The target is a peptidase A2 domain-containing protein from Myxococcia, possibly represented here by a single domain.

Target sequence: MDRPDEKPVAATVTAFDPSADLIYLVAELSGPLGAQKYRFVLDTACAETLITPESVDKLGYSARHGDSITAVTTALDREPGYRLRVSRFEALGYAVTDFRVHVHDLPEESGIDGLIGLNFLRAFNYEIRSKEGRILVSRA

Starting nanobody, numbered sequentially like the target: QVQLVESGGGLVQPGGRLRLSCAASGFHFPIYDMQWYRQSPGTERELVAAIKGLIGKTDYGDSVKGRFTISRDNAKTTVYLEMNSLKPEDTATYYCSAKFKDREYWGRGTQVTVSS

Structure prediction before any mutation:
């Protein structure tokens, strides 16, 4: 029995500039001082979601909210910064509460505040329509 | 645990081609500048090619321009060196490195020998 059914429509659609070198997205994060929108790059090659110290500072977070000090004892020359859980992280039409991010510098010339990594993306099925500049996301 | 593992080296005749790969893990690969260096016994380590994180601007040592091409695949966390028109003076151990600000990681290297 081989009847192809029409694929279900994705739950959300997010636009991006199809002519840009990277996929730039807006993410909204929440903290003690409220919510802020940030410019992120979608990056399936990072295991973690990164955000700059300046960005989380605007939300009212600091290194004292961090929870990853014990990981430093085995890799002193590893990635700098600290990890924390933001109260809400929203991107691609979905929001996650108590979401872990790595507070880390980014290249100065990048013009972005963070990278959306696999710890966010693993919860979703997504399709990138490069010619249309659209990302379709559905909950897996 | 940061790892950089080079592969693709070997023995090749003058005028031949090789493709080196460097598989990376344990760091935020897309933001790191990636480089290939080479070193022959008794010489200083020499920059061969570099590719910047994110946008991917490339740069090359004068002796390899037009013959070698660096590239990266962020989805596979891998950097490549396509080597064409190989010469005996390209014989060296080739090292992959990753750099971001004051951080620098190195692979163990892969041997390339160009000889008849």
């Amino acid at each position: 029995m081989d009847r192809p059914d029409e694929k279900p429509v994705a739950a959300t659609v997010t636009a991006f500039d199809p002519s840009a070198d990277l996929i730039y997205l807006v993410a909204e994060l929440s903290g003690p001082l409220g919510a802020q929108k940030y410019r992120f790059v979608l990056d399936t090659a990072c295991a973690e979601t990164l955000i700059t110290p300046e960005s989380v500072d605007k939300l009212g977070y600091s290194a004292r909210h961090g929870d990853s000090i014990t990981a430093v004892t085995t890799a002193l020359d590893r990635e700098p910064g600290y990890r924390l859980r933001v109260s809400r992280f929203e991107a691609l039409g979905y929001a996650v509460t108590d979401f872990r991010v790595h507070v880390h510098d980014l290249p100065e010339e990048s013009g972005i505040d963070g990278l959306i990594g696999l710890n966010f993306l693993r919860a979703f099925n997504y399709e990138i329509r490069s010619k249309e500049g659209r990302i379709l996301v559905s909950r897996a | 645990q940061v790892q950089l593992v080079e592969s693709g080296g070997g023995l090749v005749q003058p005028g031949g081609r090789l493709r080196l790969s460097c598989a990376a893990s344990g760091f935020h690969f897309p933001i790191y500048d990636m480089q290939w260096y080479r070193q022959s016994p008794g010489t200083e380590r020499e920059l061969v090619a570099a590719i910047k994180g994110l946008i991917g601007k490339t740069d090359y040592g004068d002796s390899v321009k037009g013959r070698f091409t660096i590239s990266r695949d962020n989805a596979k966390t891998t950097v490549y060196l396509e080597m064409n028109s190989l010469k005996p003076e390209d014989t060296a151990t080739y090292y992959c490195s990753a750099k971001f600000k004051d951080r620098e990681y190195w692979g163990r290297g892969t041997q390339v020998t160009v000889s008849s």

All structures here are computed, and each outcome reflects a prediction about the interface rather than a measured affinity.

## Mutant 1: L54W/I55K

The double mutation L54W/I55K in CDR2 is predicted to be deleterious. In the starting nanobody, which serves as the first template, L54 rests against target P107, while I55 only grazes target D21, L22 and Y24. The mutant has no reliable docked position, so its new contacts cannot be read. Tryptophan may need more room than the site offers, or lysine may be poorly placed beside nonpolar side chains despite the nearby aspartate. The template is unchanged.

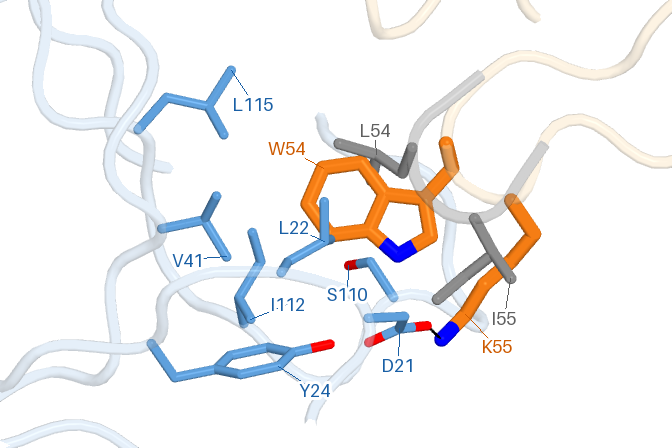
L54W/I55K near target D21, L22, Y24 and I112, with old side chains in gray, new ones in orange and target residues in blue. Each close-up shows one of several predicted models, with close polar atoms joined by dashes; the text counts only contacts that most of the models share.

## Mutant 2: H28P/F100L

With H28P in CDR1 and F100L in CDR3, the nanobody ranks higher. H28 lies against target C46, E48, L50, E79, H102 and H104, and forms hydrogen bonds with E79 and H102. Proline gives up those bonds and keeps only L50, E79 and H104. Likewise, F100 spans the target stretch from H104 to P107, whereas leucine meets just P107.

Both positions lose contacts, but their neighbors gain some: binder F27 reaches target E79, I31 reaches L115, and I55 settles against D21, although binder P30 leaves target D43. Smaller side chains may let the loops seat more closely, and proline may stiffen CDR1. Neither mutation can be credited alone, and both enter the template.

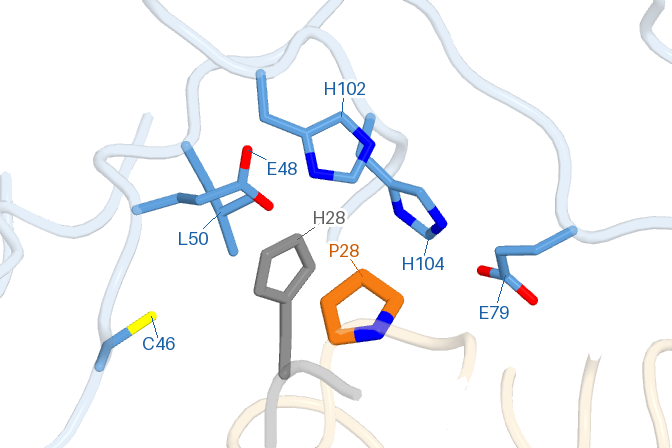
H28P beside target C46, E48, L50, E79, H102 and H104.

## Mutant 3: L100Y/R103H

The CDR3 mutant L100Y/R103H is expected to be a much weaker binder. In the template, L100 touches target P107 and R103 lies against target P80, but the mutant cannot be placed with confidence. Histidine lacks arginine's reach and dependable positive charge, which may matter beside an acidic loop. Tyrosine adds a hydroxyl to the phenylalanine ring that position 100 originally held, and that polar tip may be hard to accommodate. Neither mutation is kept.

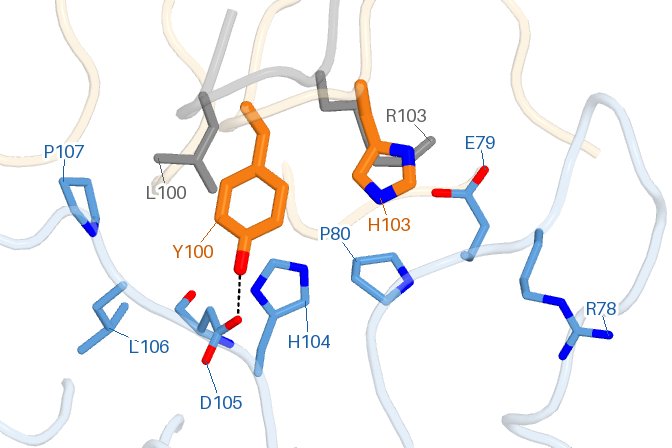
L100Y/R103H alongside target R78 to P80 and H104 to P107.

## Mutant 4: P28R/K101Y

P28R/K101Y ranks far lower than the template. Binder P28 fits against target L50, E79 and H104, and binder K101 contacts target E108, on a loop that also carries D105. No dependable complex emerges for the mutant. Plausibly, a long, flexible arginine is awkward in the space proline fills, or tyrosine removes a useful positive charge from an acidic neighborhood. The template stays as it is.

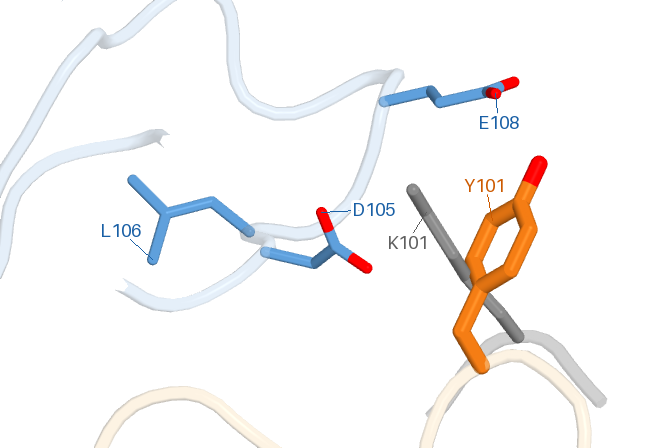
K101Y near target D105, L106 and E108, with the mutant overlaid on the template's pose.

## Mutant 5: P30Y/Y32W

Two CDR1 mutations, P30Y/Y32W, are together predicted to be damaging. Tyrosine at position 30 keeps proline's contact with target C46 and adds L115. Tryptophan at position 32 still leans on target E79 but loses the hydrogen bond that Y32 makes to it.

Elsewhere, binder R103 gains a salt bridge to E79, while I31 loses target L115 and I55 loses target D21. The larger rings may displace useful packing, and the missing hydrogen bond may add to the cost. The mutant is set aside.

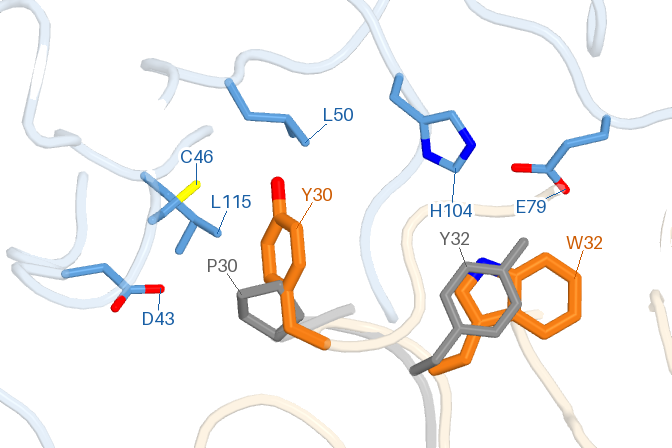
P30Y/Y32W with target D43, C46, E79 and L115.

## Mutant 6: P30A/I55V

P30A/I55V is predicted to be neutral. Binder P30 touches target C46, whereas alanine only brushes D43. In CDR2, valine preserves isoleucine's contacts with target D21 and L22, as suits a branched side chain just one carbon smaller. Binder V2 also picks up packing and a backbone hydrogen bond with target D77, without any net advantage. The template is retained.

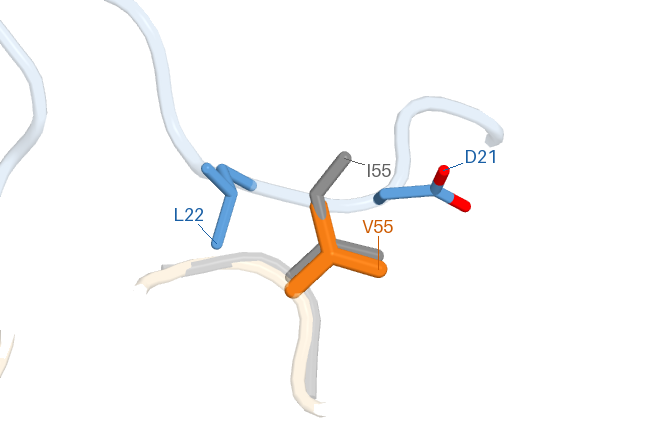
I55V next to target D21 and L22.

## Mutant 7: P30Y/L100Y

Combining P30Y with L100Y is predicted to be strongly deleterious. The template's contacts from P30 to target C46 and from L100 to target P107 give way to a model with no trustworthy binding arrangement. Y30 still allows docking in mutant 5, whereas both mutants containing Y100 fail to dock convincingly. Suspicion therefore falls on tyrosine at position 100, although it is never tested alone. Both mutations are discarded.

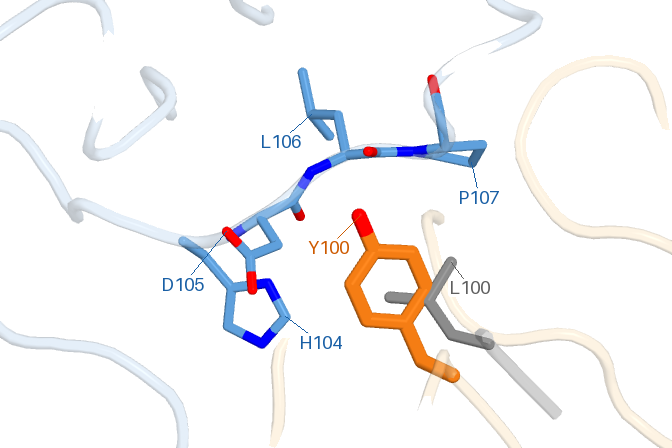
L100Y beside target H104, D105, L106 and P107.

## Mutant 8: P30L/I55V

P30L/I55V is expected to be a much stronger binder. L30 packs against target D43, where proline touches C46, and V55 now only skims target D21, L22 and Y24. Binder L54 gains target L22 and S110 while leaving L115. Contacts from binder P28 to target H104 and from binder R103 to target P80 also disappear.

Mutant 6 differs from this one only in having alanine at position 30, so the advantage between them belongs to leucine. Its longer, nonpolar side chain probably fills space that alanine leaves empty, without the bulk of tyrosine, although the contacts alone do not account for so large a gain. Both mutations are carried forward.

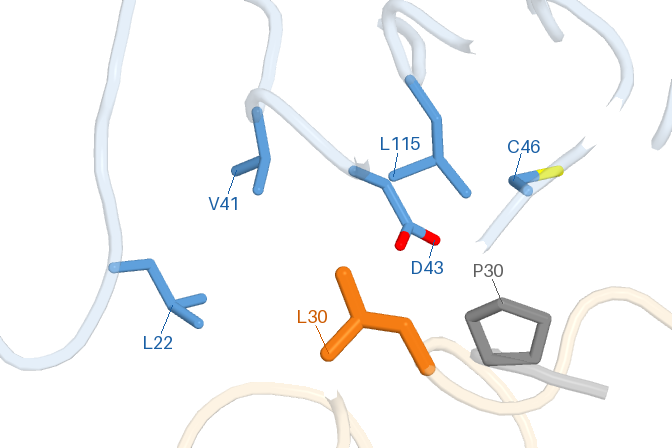
P30L among target L22, V41, D43, C46 and L115.

## Mutant 9: V55H/K101R

The pair V55H/K101R is predicted to be beneficial. Where valine makes only glancing contact, H55 packs against target D21 and L22 and forms a hydrogen bond to D21. An imidazole suits this mixed surface because it offers both a flat face and a hydrogen bond donor.

In the current template, K101 forms a salt bridge with target D105. Arginine stays against D105 but trades that bridge for a hydrogen bond to the backbone of target L106. Binder Y105 also gains packing on target E79, while L54 loses target I112. Either new hydrogen bond could contribute to the improvement, and this mutant becomes the template.

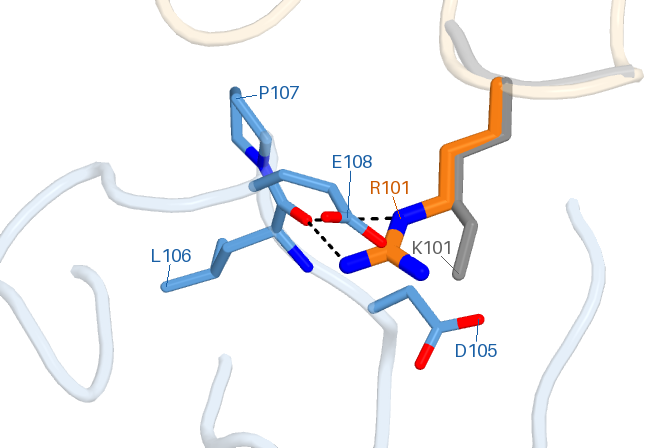
K101R beside target D105, L106, P107 and E108.

## Mutant 10: I31P/R101I

I31P/R101I is predicted to be severely damaging. Binder I31 sits against a hydrophobic patch formed by target L106, P107 and L115, and R101 engages D105 and the L106 backbone. The mutant's placement is too uncertain to interpret. Proline could distort CDR1 and cover less of the patch, while isoleucine offers neither arginine's charge nor its side-chain hydrogen bond. The template keeps I31 and R101.

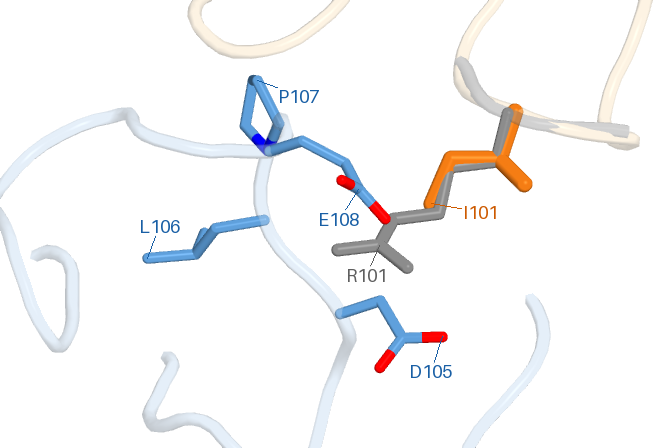
R101I near target D105 to E108, with the mutant superimposed on the template's pose.

## Mutant 11: I31W/H55E

Introducing I31W/H55E gives a design that ranks much lower. The mutations affect the packing of I31 on target L106, P107 and L115 and the hydrogen bond from H55 to target D21, and no credible docking results. Tryptophan may be too large for the patch, and glutamate would put a negative charge beside an aspartate. Either could be enough, and neither is adopted.

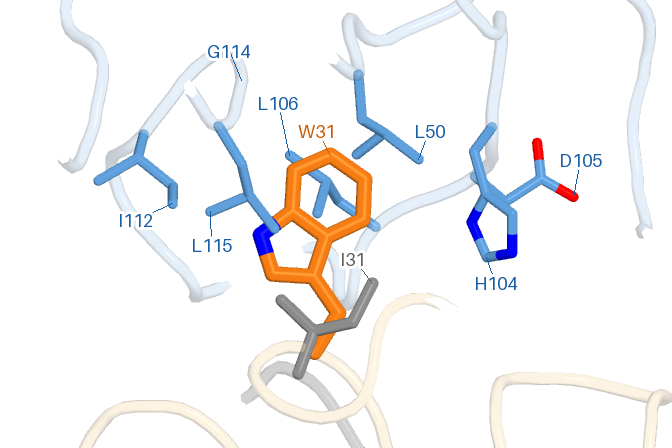
I31W near target L50, H104, L106, I112 and L115.

## Mutant 12: F27G/Y32F

The CDR1 mutant F27G/Y32F is expected to be a weaker binder. Both original rings rest on target E79, and Y32 also forms a hydrogen bond to it. Glycine removes the side chain at position 27, phenylalanine removes the hydroxyl at position 32, and neither keeps a stable contact with the target.

Binder P28 and Y105 also stop packing against E79, and L54 leaves target P107. The residues surrounding this glutamate appear to support one another, so the loss spreads beyond the mutated positions. The template is unaltered.

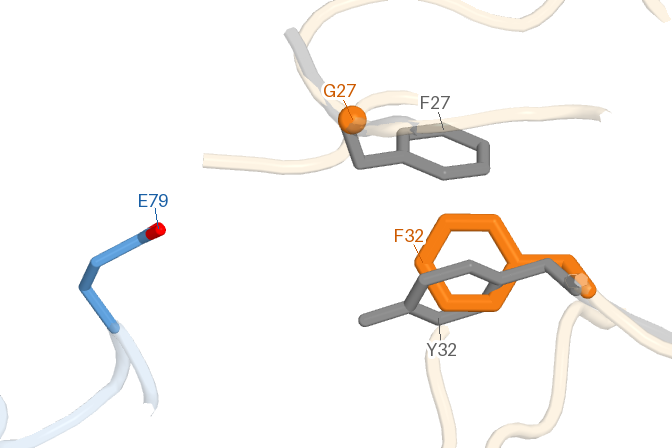
F27G/Y32F around target E79.

## Mutant 13: F27K/Y105N

F27K/Y105N ranks far below the template. Binder F27 and the CDR3 residue Y105 both lie against target E79, with Y105 also hydrogen bonding to E79 and the backbone of target R78. In the mutant, the nanobody shifts. K27 only grazes target V72 to T74 rather than pairing with E79, and N105 touches target L76 and bonds to the backbone of A75.

Binder Q3, S25 and Y32 find new contacts along target T74 to D77, but P28 loses E79. These substitutes apparently cannot make up for the aromatic enclosure of the glutamate, and the mutations are dropped.

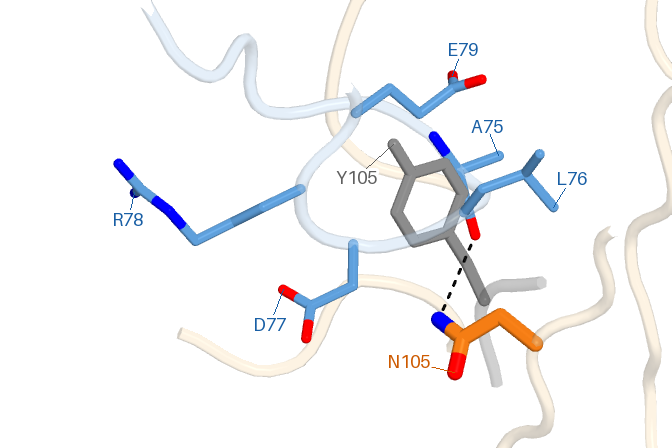
Y105N beside the target loop from A75 to E79.

## Mutant 14: G26K/L100M

G26K/L100M is predicted to be tolerated, ranking about level with the template. In CDR1, lysine has no more than glycine's marginal contact with target E79, so its charge finds no evident use. M100 keeps leucine's contact with target P107 and extends to L106, consistent with a flexible nonpolar replacement of similar size. Binder V2 gains target D77, while L54 loses P107. With no overall gain, the template stands.

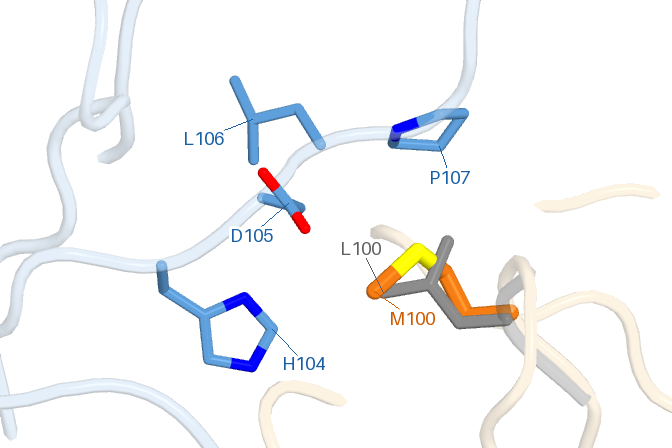
M100, replacing leucine, next to target H104 to P107.

## Mutant 15: G26V/P28V

G26V/P28V is predicted to be highly deleterious. Position 26 remains at the fringe of target E79, while V28 keeps proline's contact with target L50 but exchanges E79 for C46. Binder F27 gains target L50, H102 and H104, and binder Y105 loses both its packing and its hydrogen bond with E79.

Replacing the proline, or putting a beta-branched residue at position 26, may reshape CDR1 and loosen the hold on E79. The added contacts do not appear to compensate, and the template is kept.

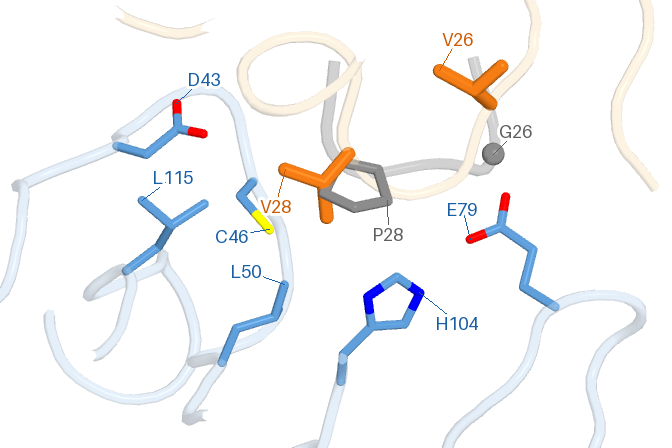
G26V/P28V near target C46, L50, E79 and H104.

## Mutant 16: I31Y/Y105K

With I31Y/Y105K, the nanobody is expected to be a far weaker binder. The template uses I31 to cover target L106, P107 and L115, and Y105 to engage target R78 and E79. The mutant yields no reliable complex. Tyrosine may crowd the hydrophobic patch, and lysine, although opposite in charge to E79, cannot reproduce the shape of a ring. Neither mutation is retained.

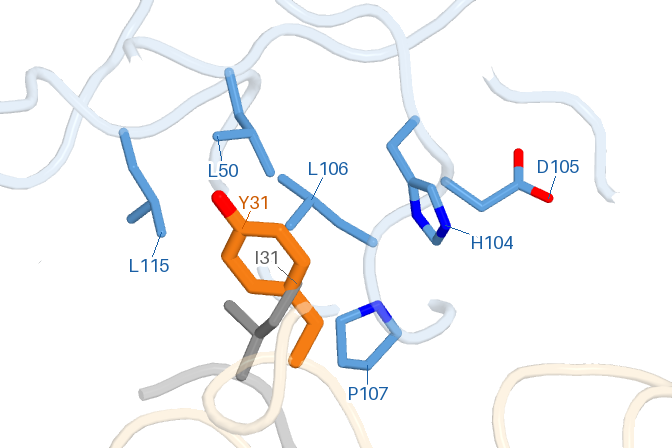
I31Y among target L50, H104, L106, P107 and L115.

## The resulting design

Mutant 9 is the best design overall. It carries H28P/P30L/I55H/F100L/K101R, has a confidently predicted interface and ranks far higher than the starting nanobody.

Final sequence: QVQLVESGGGLVQPGGRLRLSCAASGFPFLIYDMQWYRQSPGTERELVAAIKGLHGKTDYGDSVKGRFTISRDNAKTTVYLEMNSLKPEDTATYYCSAKLRDREYWGRGTQVTVSS

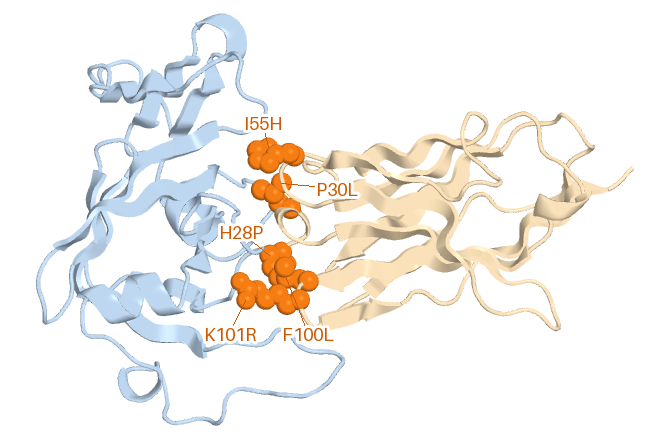
The final complex, with the target in pale blue, the nanobody in pale orange and side chains that differ from the start as orange spheres.

## What the target asks of a binder

The predictions favor a close-fitting enclosure of target E79. Binder F27 and a compact P28 provide packing, while Y32 and Y105 provide both rings and hydrogen bonds. Binder Y105 and R103 also bond to the backbone of the same target loop, at R78 and A75 respectively.

Medium-sized nonpolar side chains are preferred at binder positions 30, 31, 54 and 100. L30 against target D43 has the most direct support, since it outranks alanine in an otherwise identical design. I31 covers target L106, P107 and L115, L54 meets target L22, P107 and S110, and position 100 accepts leucine or methionine against P107. Near the target's aspartates, the favored design places hydrogen bond donors: H55 at D21, and R101 beside D105, where it reaches the L106 backbone.

The models argue against large aromatics at binder positions 30, 31 and 54, proline at 31, tyrosine at 100, and lysine or glutamate at 55. They also disfavor replacing P28, losing the positive charge at 101 or 103, and disturbing the rings around target E79. Because these mutations are all tested in pairs, each individual warning remains an inference.